Designing a minibinder against a putative tautomerase

The target is a putative tautomerase from Bacillota.

Target sequence: MPFVRVGYMEQQYTEQDLSGISRCIMNALIEHFQVPPKDYFQVFHAHKQSEFYYSSDYLNVPRTDKLLYIQITMGSGRTTEQKKSFYQRLAALISIECKTRPEDVFVTLVETELEDWSFGNGLAQMIL

Starting binder sequence: MSLLRLVRAILFYYRYLIEAGAAPPGEAERGYRELERAYRAYLDGRIDEEELRRVAAAKRPFFAENRYYFMLYQLDKFFEEQ

Here is the predicted structure of the unmutated complex.
């Protein structure tokens, strides 16, 4: 049940790059979080430079304009170790796919409960 | 969360897995049918709440063995609180 949002600065990634990043995210979700392959919900949004802000070095992580903001909303129940392995794998896959530095892969996870999802029709399908 | 709400969530999750093609062949469908029969039996007064609770709890190994972490978390949360 993951929903992925990816924010990036316009012109930093081609459509081919974004398609590759989408697959990298899905592969990491399958491998580390046991997400079914058909459970594929992602949006990518290009931001103008004037709408895209980041710290160039906070926490001793050097960042560039190729920074990817990846937010994943998902069901609860993964352990700390599963999350750590997911972060490492995702950064590695993206680095191989489009030469993005691991330092430019910024990830947050938002854990949710049964009542937090409506898959359409105005219904909370998991608590009907 | 009530027992009936948990049972309906488990039944939904079986359907979700079957429709996504993620479940082991036949195992999710058998689990669905077994729980659904118990749920109907409870609503018809043929079994009591304790028996329905036991059938629902017995589904945990499937979710643990197949690493369906969200439903495993919901099961553990419910039975820890009970």
């Amino acid at each position: 049940m993951p929903f992925v949002r990816v924010g990036y600065m316009e012109q930093q990634y081609t459509e081919q790059d974004l398609s590759g990043i989408s697959r990298c995210i899905m592969n990491a979700l399958i491998e580390h979080f046991q997400v079914p392959p058909k459970d594929y919900f992602q949006v990518f949004h290009a931001h103008k430079q004037s709408e895209f802000y980041y710290s160039s070095d906070y926490l001793n992580v050097p960042r560039t304009d190729k920074l990817l903001y990846i937010q994943i909303t998902m069901g609860s129940g993964r352990t700390t170790e599963q999350k750590k392995s997911f972060y490492q794998r995702l950064a590695a896959l993206i680095s191989i796919e489009c030469k993005t530095r691991p330092e430019d892969v910024f990830v947050t996870l938002v854990e949710t409960e049964l009542e937090d999802w409506s898959f359409g029709n105005g219904l909370a399908q998991m608590i009907l | 969360m009530s027992l009936l709400r948990l049972v309906r969530a488990i039944l939904f999750y079986y359907r979700y897995l079957i429709e996504a093609g993620a479940a082991p062949p036949g195992e999710a469908e058998r689990g669905y049918r077994e729980l659904e029969r118990a749920y109907r039996a409870y609503l018809d007064g043929r079994i009591d709440e304790e028996e329905l609770r036991r059938v629902a709890a017995a589904k945990r190994p499937f979710f643990a063995e197949n690493r369906y972490y969200f439903m495993l978390y919901q099961l553990d949360k419910f039975f820890e609180e009970q």

Every structure and effect described here comes from computed predictions rather than from measurement.

(1) Q: What happens when the starting binder receives p.Arg67Leu in a loop and p.Tyr73Lys in helix 4? A: Predicted affinity decreases, and neither mutation is kept. Originally, binder Arg67 rests against target Gln34, while binder Tyr73 lies against target Ser76, Gly77 and Glu113 and hydrogen-bonds to that glutamate. The variant cannot be placed reliably on the target. Lysine could pair with a glutamate but lacks tyrosine's flat packing surface, which may matter, although either mutation could be responsible.

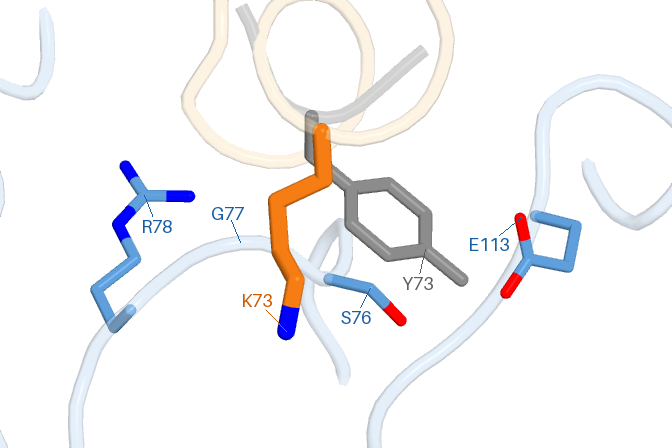
Binder p.Tyr73Lys is overlaid on the earlier design's pose, with the old side chain gray, the new one orange, and target Ser76, Gly77, Arg78 and Glu113 blue. Throughout, dashed lines are the polar contacts of just the one model drawn; a bond that most other predictions lack is treated as absent in the text.

(2) Q: How does the starting binder respond to p.Ser2Thr in a loop and p.Tyr69Ala in helix 4? A: Predicted affinity increases, making this the best design so far, and both mutations carry forward. Binder position 2 has no consistent target contact before or after. Binder Tyr69 touches target Phe33, Gln34, Arg78 and Gln82, with a hydrogen bond to Gln82, whereas Ala69 sits against Gly77 and Arg78. Binder Phe70 also loses its contact with target Met1. A smaller side chain may let helix 4 settle more comfortably, but neither mutation is tested alone.

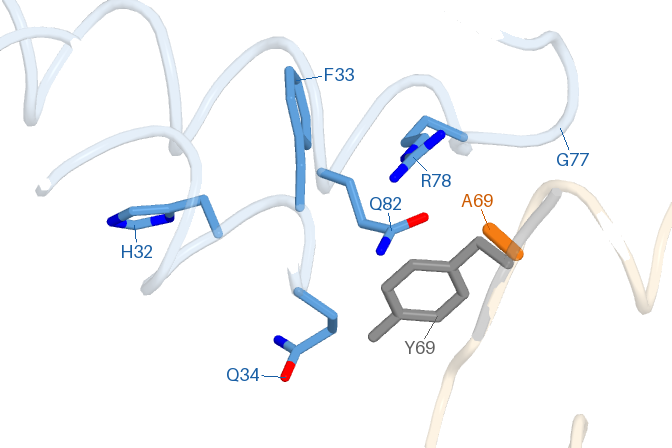
Binder p.Tyr69Ala is shown with target Phe33, Gln34, Gly77, Arg78 and Gln82.

(3) Q: What follows from adding p.Ala9Leu in helix 1 and p.Phe70Lys in helix 4? A: Predicted affinity decreases sharply against the best design so far, so both are dropped. Binder Ala9 and Phe70 share target Leu114, and Phe70 also meets target Gly75, Ser76, Glu113 and Met126. No dependable arrangement emerges for the variant. Leucine may crowd Leu114, or lysine may bring a charge into a site better suited to a nonpolar ring.

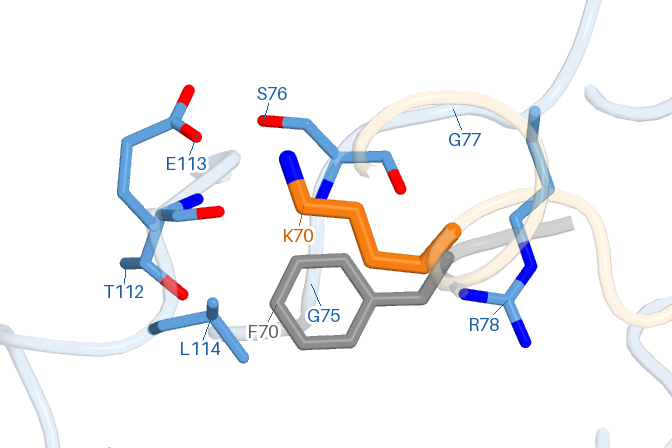
Binder p.Phe70Lys is overlaid on the earlier design's pose, near target Gly75, Ser76, Glu113 and Leu114.

(4) Q: What does p.Phe70Glu do on its own? A: It decreases predicted affinity and is not kept. Glutamate replaces the binder ring that lies against target Leu114 and Met126, and its own contacts are uncertain. A carboxylate is costly to shield from water and could repel target Glu113, so both lost packing and added charge are plausible causes.

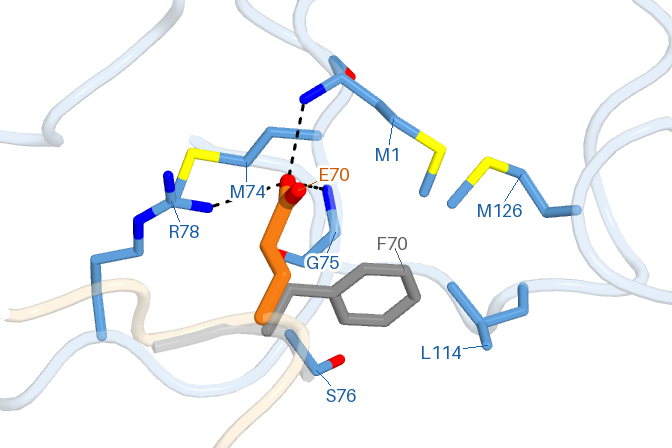
Binder p.Phe70Glu appears among target Met1, Gly75, Ser76, Leu114 and Met126.

(5) Q: What if p.Phe70Glu is paired with p.Ala9Met? A: The decrease in predicted affinity is large, and variant 2 remains the best design so far. Both original binder residues touch target Leu114, while their replacements cannot be located with confidence. Since p.Phe70Glu alone costs less, methionine seems to add a penalty in this setting, perhaps because the space beside Leu114 fits little more than alanine's methyl group.

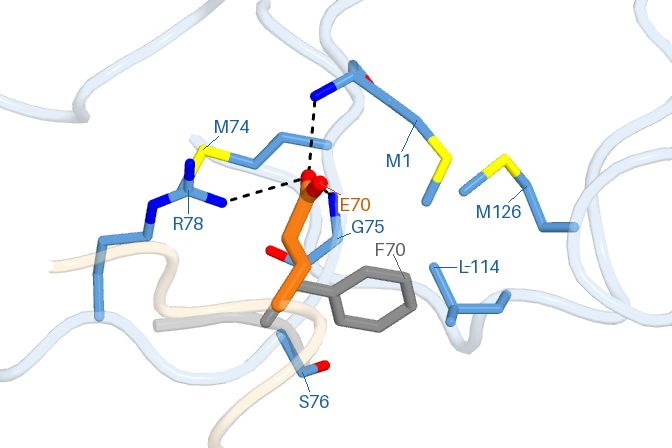
Binder p.Phe70Glu from the paired variant is drawn with target Gly75, Ser76, Leu114 and Met126.

(6) Q: How do p.Ala20Tyr in helix 1 and p.Gln74Arg in helix 4 fare together? A: Predicted affinity decreases greatly, and the pair is set aside. Binder Ala20 touches target Pro36, and binder Gln74 hydrogen-bonds to target Glu113 while resting on Leu114. The variant's binding geometry is unresolved. Arginine might seem a natural partner for Glu113, but both replacements add bulk, and either could hold the surfaces apart.

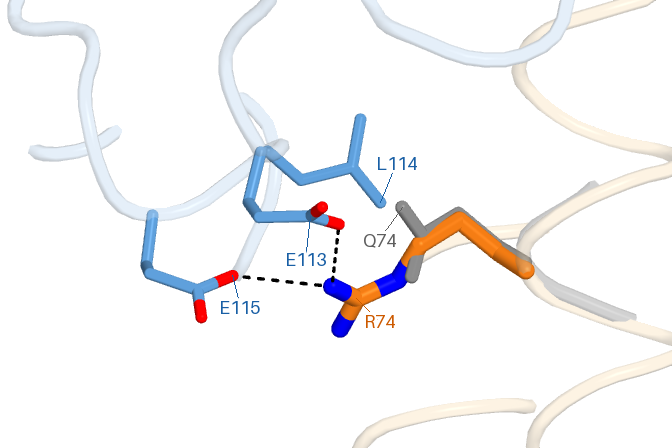
Binder p.Gln74Arg is shown beside target Glu113, Leu114 and Glu115.

(7) Q: What is the effect of p.Tyr16Ile with p.Glu19Lys, both in helix 1? A: There is a large decrease in predicted affinity, and neither is retained. Binder Tyr16 contacts target Met1, Pro36 and Asp39 and hydrogen-bonds to Asp39, while binder Glu19 only grazes target Lys38. The new contacts are unclear. Isoleucine has no hydroxyl for that bond, and a lysine near Lys38 could be repelled, so both mutations may contribute.

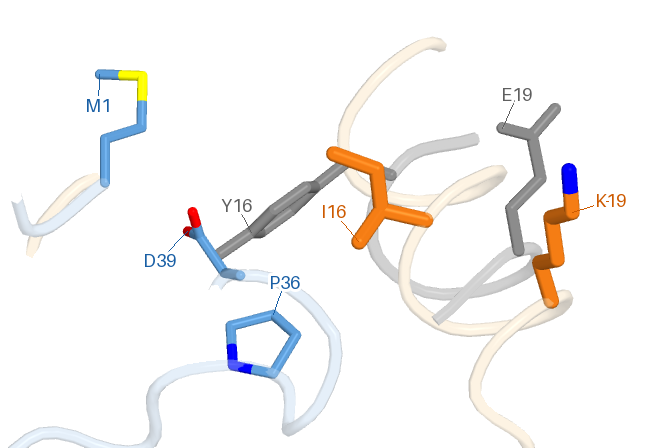
Binder p.Tyr16Ile and p.Glu19Lys appear with target Met1, Pro36 and Asp39.

(8) Q: What comes of p.Leu17Phe in helix 1? A: Predicted affinity decreases, so leucine stays. Binder Leu17 makes only glancing contact with target Pro36, and the variant has no trustworthy placement. So light a contact does not explain the loss, though the rigid, larger ring might disturb neighbouring residues.

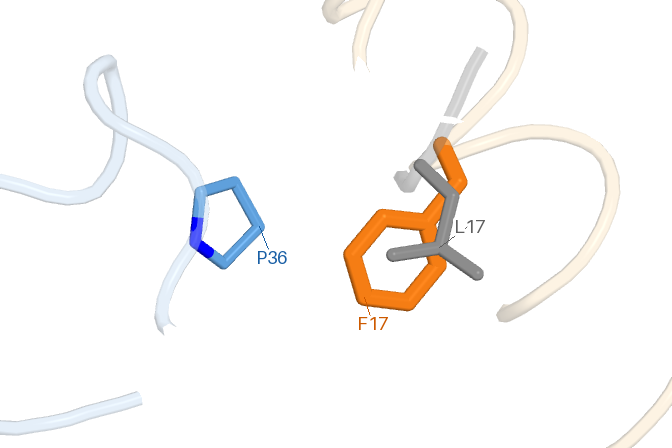
Binder p.Leu17Phe is drawn next to target Pro36.

(9) Q: How does helix 1 take p.Ala9Ile together with p.Tyr16Thr? A: Predicted affinity decreases steeply, and both are discarded. The mutations replace the binder's small contact with target Leu114 and its ring against target Met1, Pro36 and Asp39, leaving the complex poorly defined. Threonine has a hydroxyl but is probably too short to reach Asp39. Both new residues also branch close to the backbone, which helices tend to disfavor. Their separate effects are unknown.

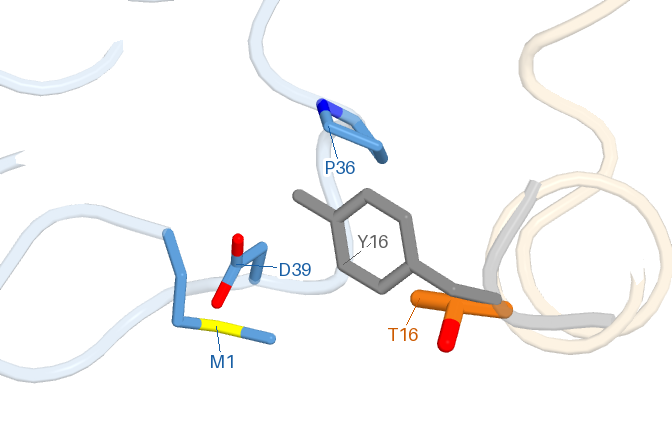
Binder p.Tyr16Thr is overlaid on the earlier design's pose, with target Met1, Pro36 and Asp39.

(10) Q: What does p.Arg8Val in helix 1 do? A: Predicted affinity is essentially unchanged, and the mutation is not adopted. Binder Arg8 rests on target Leu128 and hydrogen-bonds to its backbone. Valine keeps the packing and gives up the bond. This suggests that the bond, at the very end of the target chain, adds little, or that valine's nonpolar contact makes up for it.

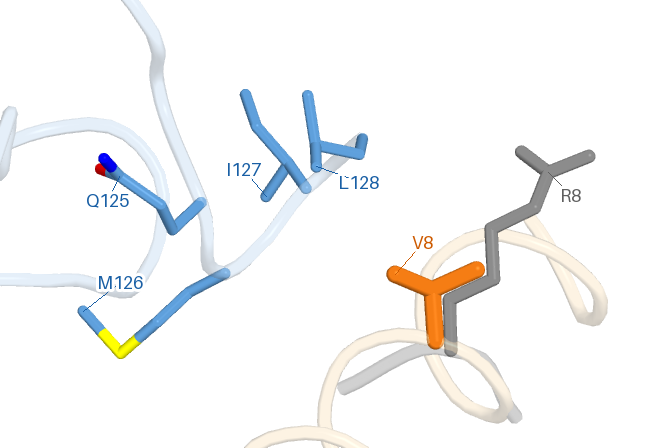
Binder p.Arg8Val is shown with target Gln125, Met126, Ile127 and Leu128.

(11) Q: What results from p.Asn66Gln in helix 3 and p.Tyr68Asn in the following loop? A: Predicted affinity decreases strongly, and neither carries forward. Binder Asn66 just brushes target Gln34, while binder Tyr68 leans against it. Where the new side chains sit is uncertain. Losing the ring may remove useful packing, or either mutation may reshape the approach to helix 4, but these modest contacts do not account for so large a loss.

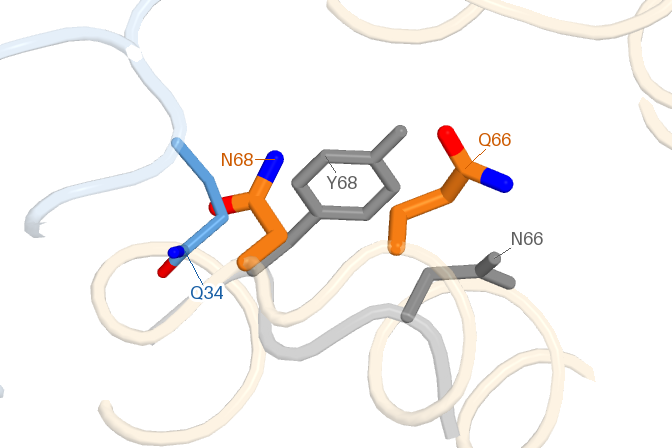
Binder p.Tyr68Asn and p.Asn66Gln appear beside target Gln34.

(12) Q: How does p.Phe70Ile compare with the best design so far? A: It brings a large decrease in predicted affinity and is dropped. Binder Phe70 spans target Gly75, Ser76, Glu113, Leu114 and Met126, whereas the isoleucine variant finds no convincing fit. Isoleucine is also nonpolar, so that property alone seems insufficient. The ring's reach and flat shape probably matter too.

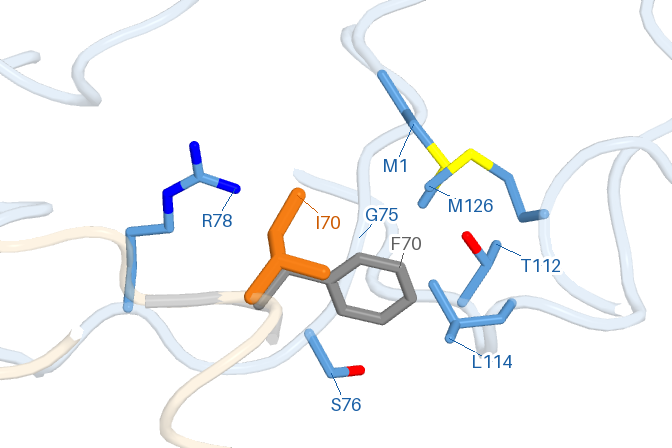
Binder p.Phe70Ile is drawn among target Gly75, Ser76, Thr112, Leu114 and Met126.

(13) Q: What happens with p.Phe70Gln? A: Predicted affinity decreases sharply, and phenylalanine stays. Glutamine offers a flexible, polar amide where the binder's ring meets target Leu114 and Met126, and its contacts cannot be assigned. Because it is neutral, charge cannot be the whole explanation for the losses at this position. Removal of the aromatic ring is their common feature.

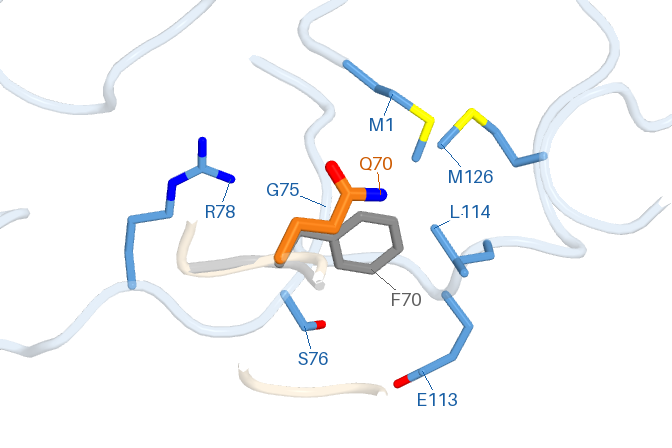
Binder p.Phe70Gln is shown with target Gly75, Ser76, Glu113, Leu114 and Met126.

(14) Q: What is the effect of p.Tyr16Phe? A: A large decrease in predicted affinity follows, so tyrosine is retained. Phenylalanine preserves the ring that meets target Met1, Pro36 and Asp39 and removes only the hydroxyl, yet the binder no longer has a reliable position. This points to the hydrogen bond with target Asp39 as important, and it fits the losses in the variants carrying isoleucine or threonine here.

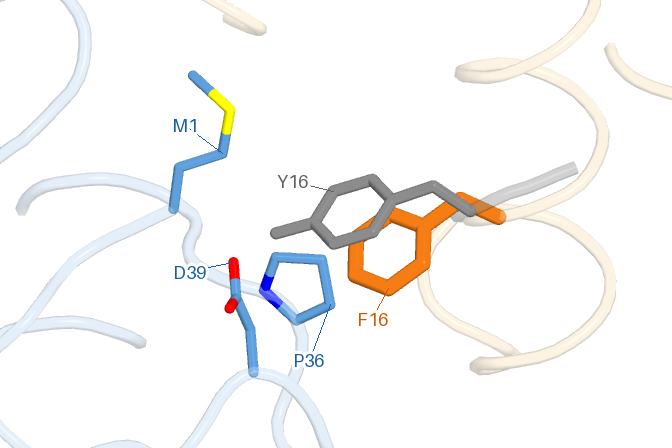
Binder p.Tyr16Phe appears with target Met1, Pro36 and Asp39.

(15) Q: How do p.Phe12Arg and p.Leu17Ile in helix 1 fare? A: Together they decrease predicted affinity and are left out. Binder Phe12 nestles against target Phe119, Gln125 and Met126, while binder Leu17 scarcely reaches target Pro36. The variant's contacts remain undetermined. Putting charged arginine on a largely nonpolar patch is a plausible cause, but an effect of the isoleucine cannot be excluded.

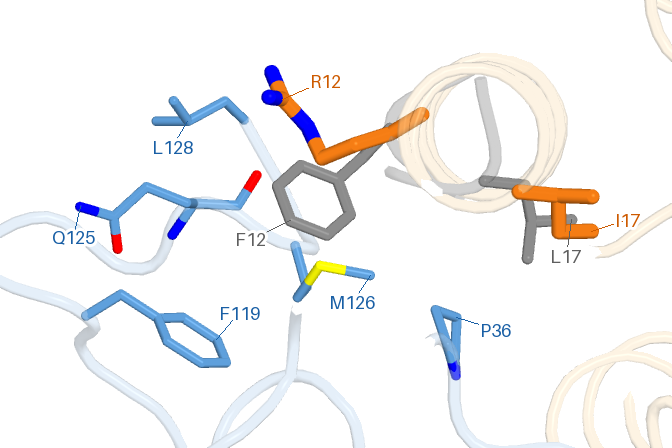
Binder p.Phe12Arg and p.Leu17Ile are drawn with target Pro36, Phe119, Gln125, Met126 and Leu128.

(16) Q: What comes of p.Ala20Gly in helix 1? A: Predicted affinity increases greatly, and the mutation is kept, giving a new best design so far. Binder Ala20 rests on target Pro36, whereas Gly20 forms a backbone-to-backbone hydrogen bond with target Lys38. Binder Tyr16 also gains a hydrogen bond to the backbone of target Met1. Glycine usually costs helix stability, but here removing the methyl group may let the backbones approach and help seat Tyr16.

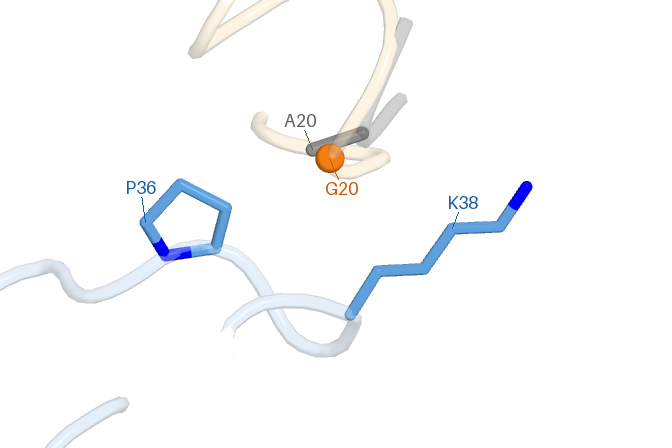
Binder p.Ala20Gly is shown beside target Pro36 and Lys38.

(17) Q: What does p.Tyr68Gln do in the loop before helix 4? A: Predicted affinity holds about level with the best design so far, and tyrosine stays. Binder Tyr68 lies against target Gln34, while Gln68 hydrogen-bonds to that residue's backbone. Binder Phe70 also regains contact with target Met1. The new interactions may roughly offset the lost ring packing.

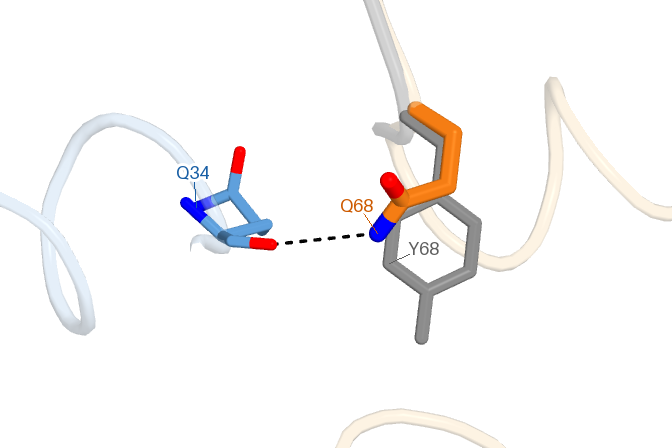
Binder p.Tyr68Gln appears next to target Gln34.

The best design overall is variant 16, which carries p.Ser2Thr, p.Ala20Gly and p.Tyr69Ala. Its predicted affinity is far higher than that of the starting binder, and its interface is modelled with confidence.

Final binder sequence: MTLLRLVRAILFYYRYLIEGGAAPPGEAERGYRELERAYRAYLDGRIDEEELRRVAAAKRPFFAENRYAFMLYQLDKFFEEQ

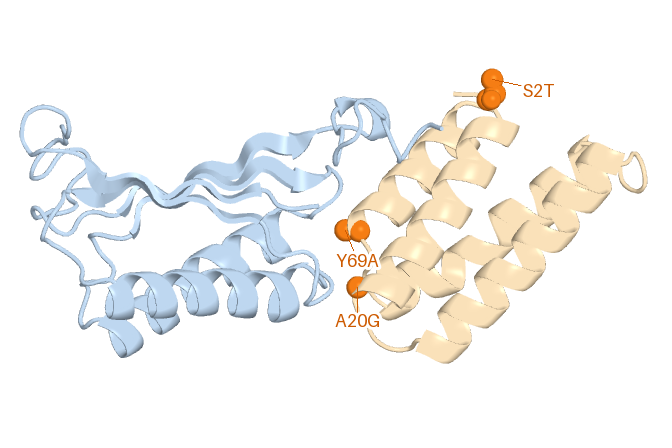
The whole final complex shows the target in pale blue and the binder in pale orange, with side chains that differ from the start as orange spheres.

The predictions favor a binder that presents aromatic side chains from helices 1 and 4. The clearest preferences are phenylalanine at binder position 70, against target Gly75, Ser76, Glu113, Leu114 and Met126, and tyrosine at binder position 16, with hydrogen bonds to target Asp39 and the Met1 backbone. At binder position 20 they favor glycine, whose backbone bonds to that of target Lys38.

Evidence from paired mutations is less direct. It supports alanine at binder positions 9 and 69, beside target Leu114 and Arg78 respectively, and binder Phe12 against target Phe119 and Met126. It also supports binder Tyr73 and Gln74 as hydrogen-bond partners for target Glu113, which forms a salt bridge with the untested binder Lys77. Binder position 8 accepts valine and position 68 accepts glutamine with little predicted change.

On the binder, the predictions argue against charged, polar or branched aliphatic replacements for Phe70, against removing the hydroxyl of Tyr16, and against phenylalanine at position 17. More tentatively, they disfavor added bulk at positions 9 and 20.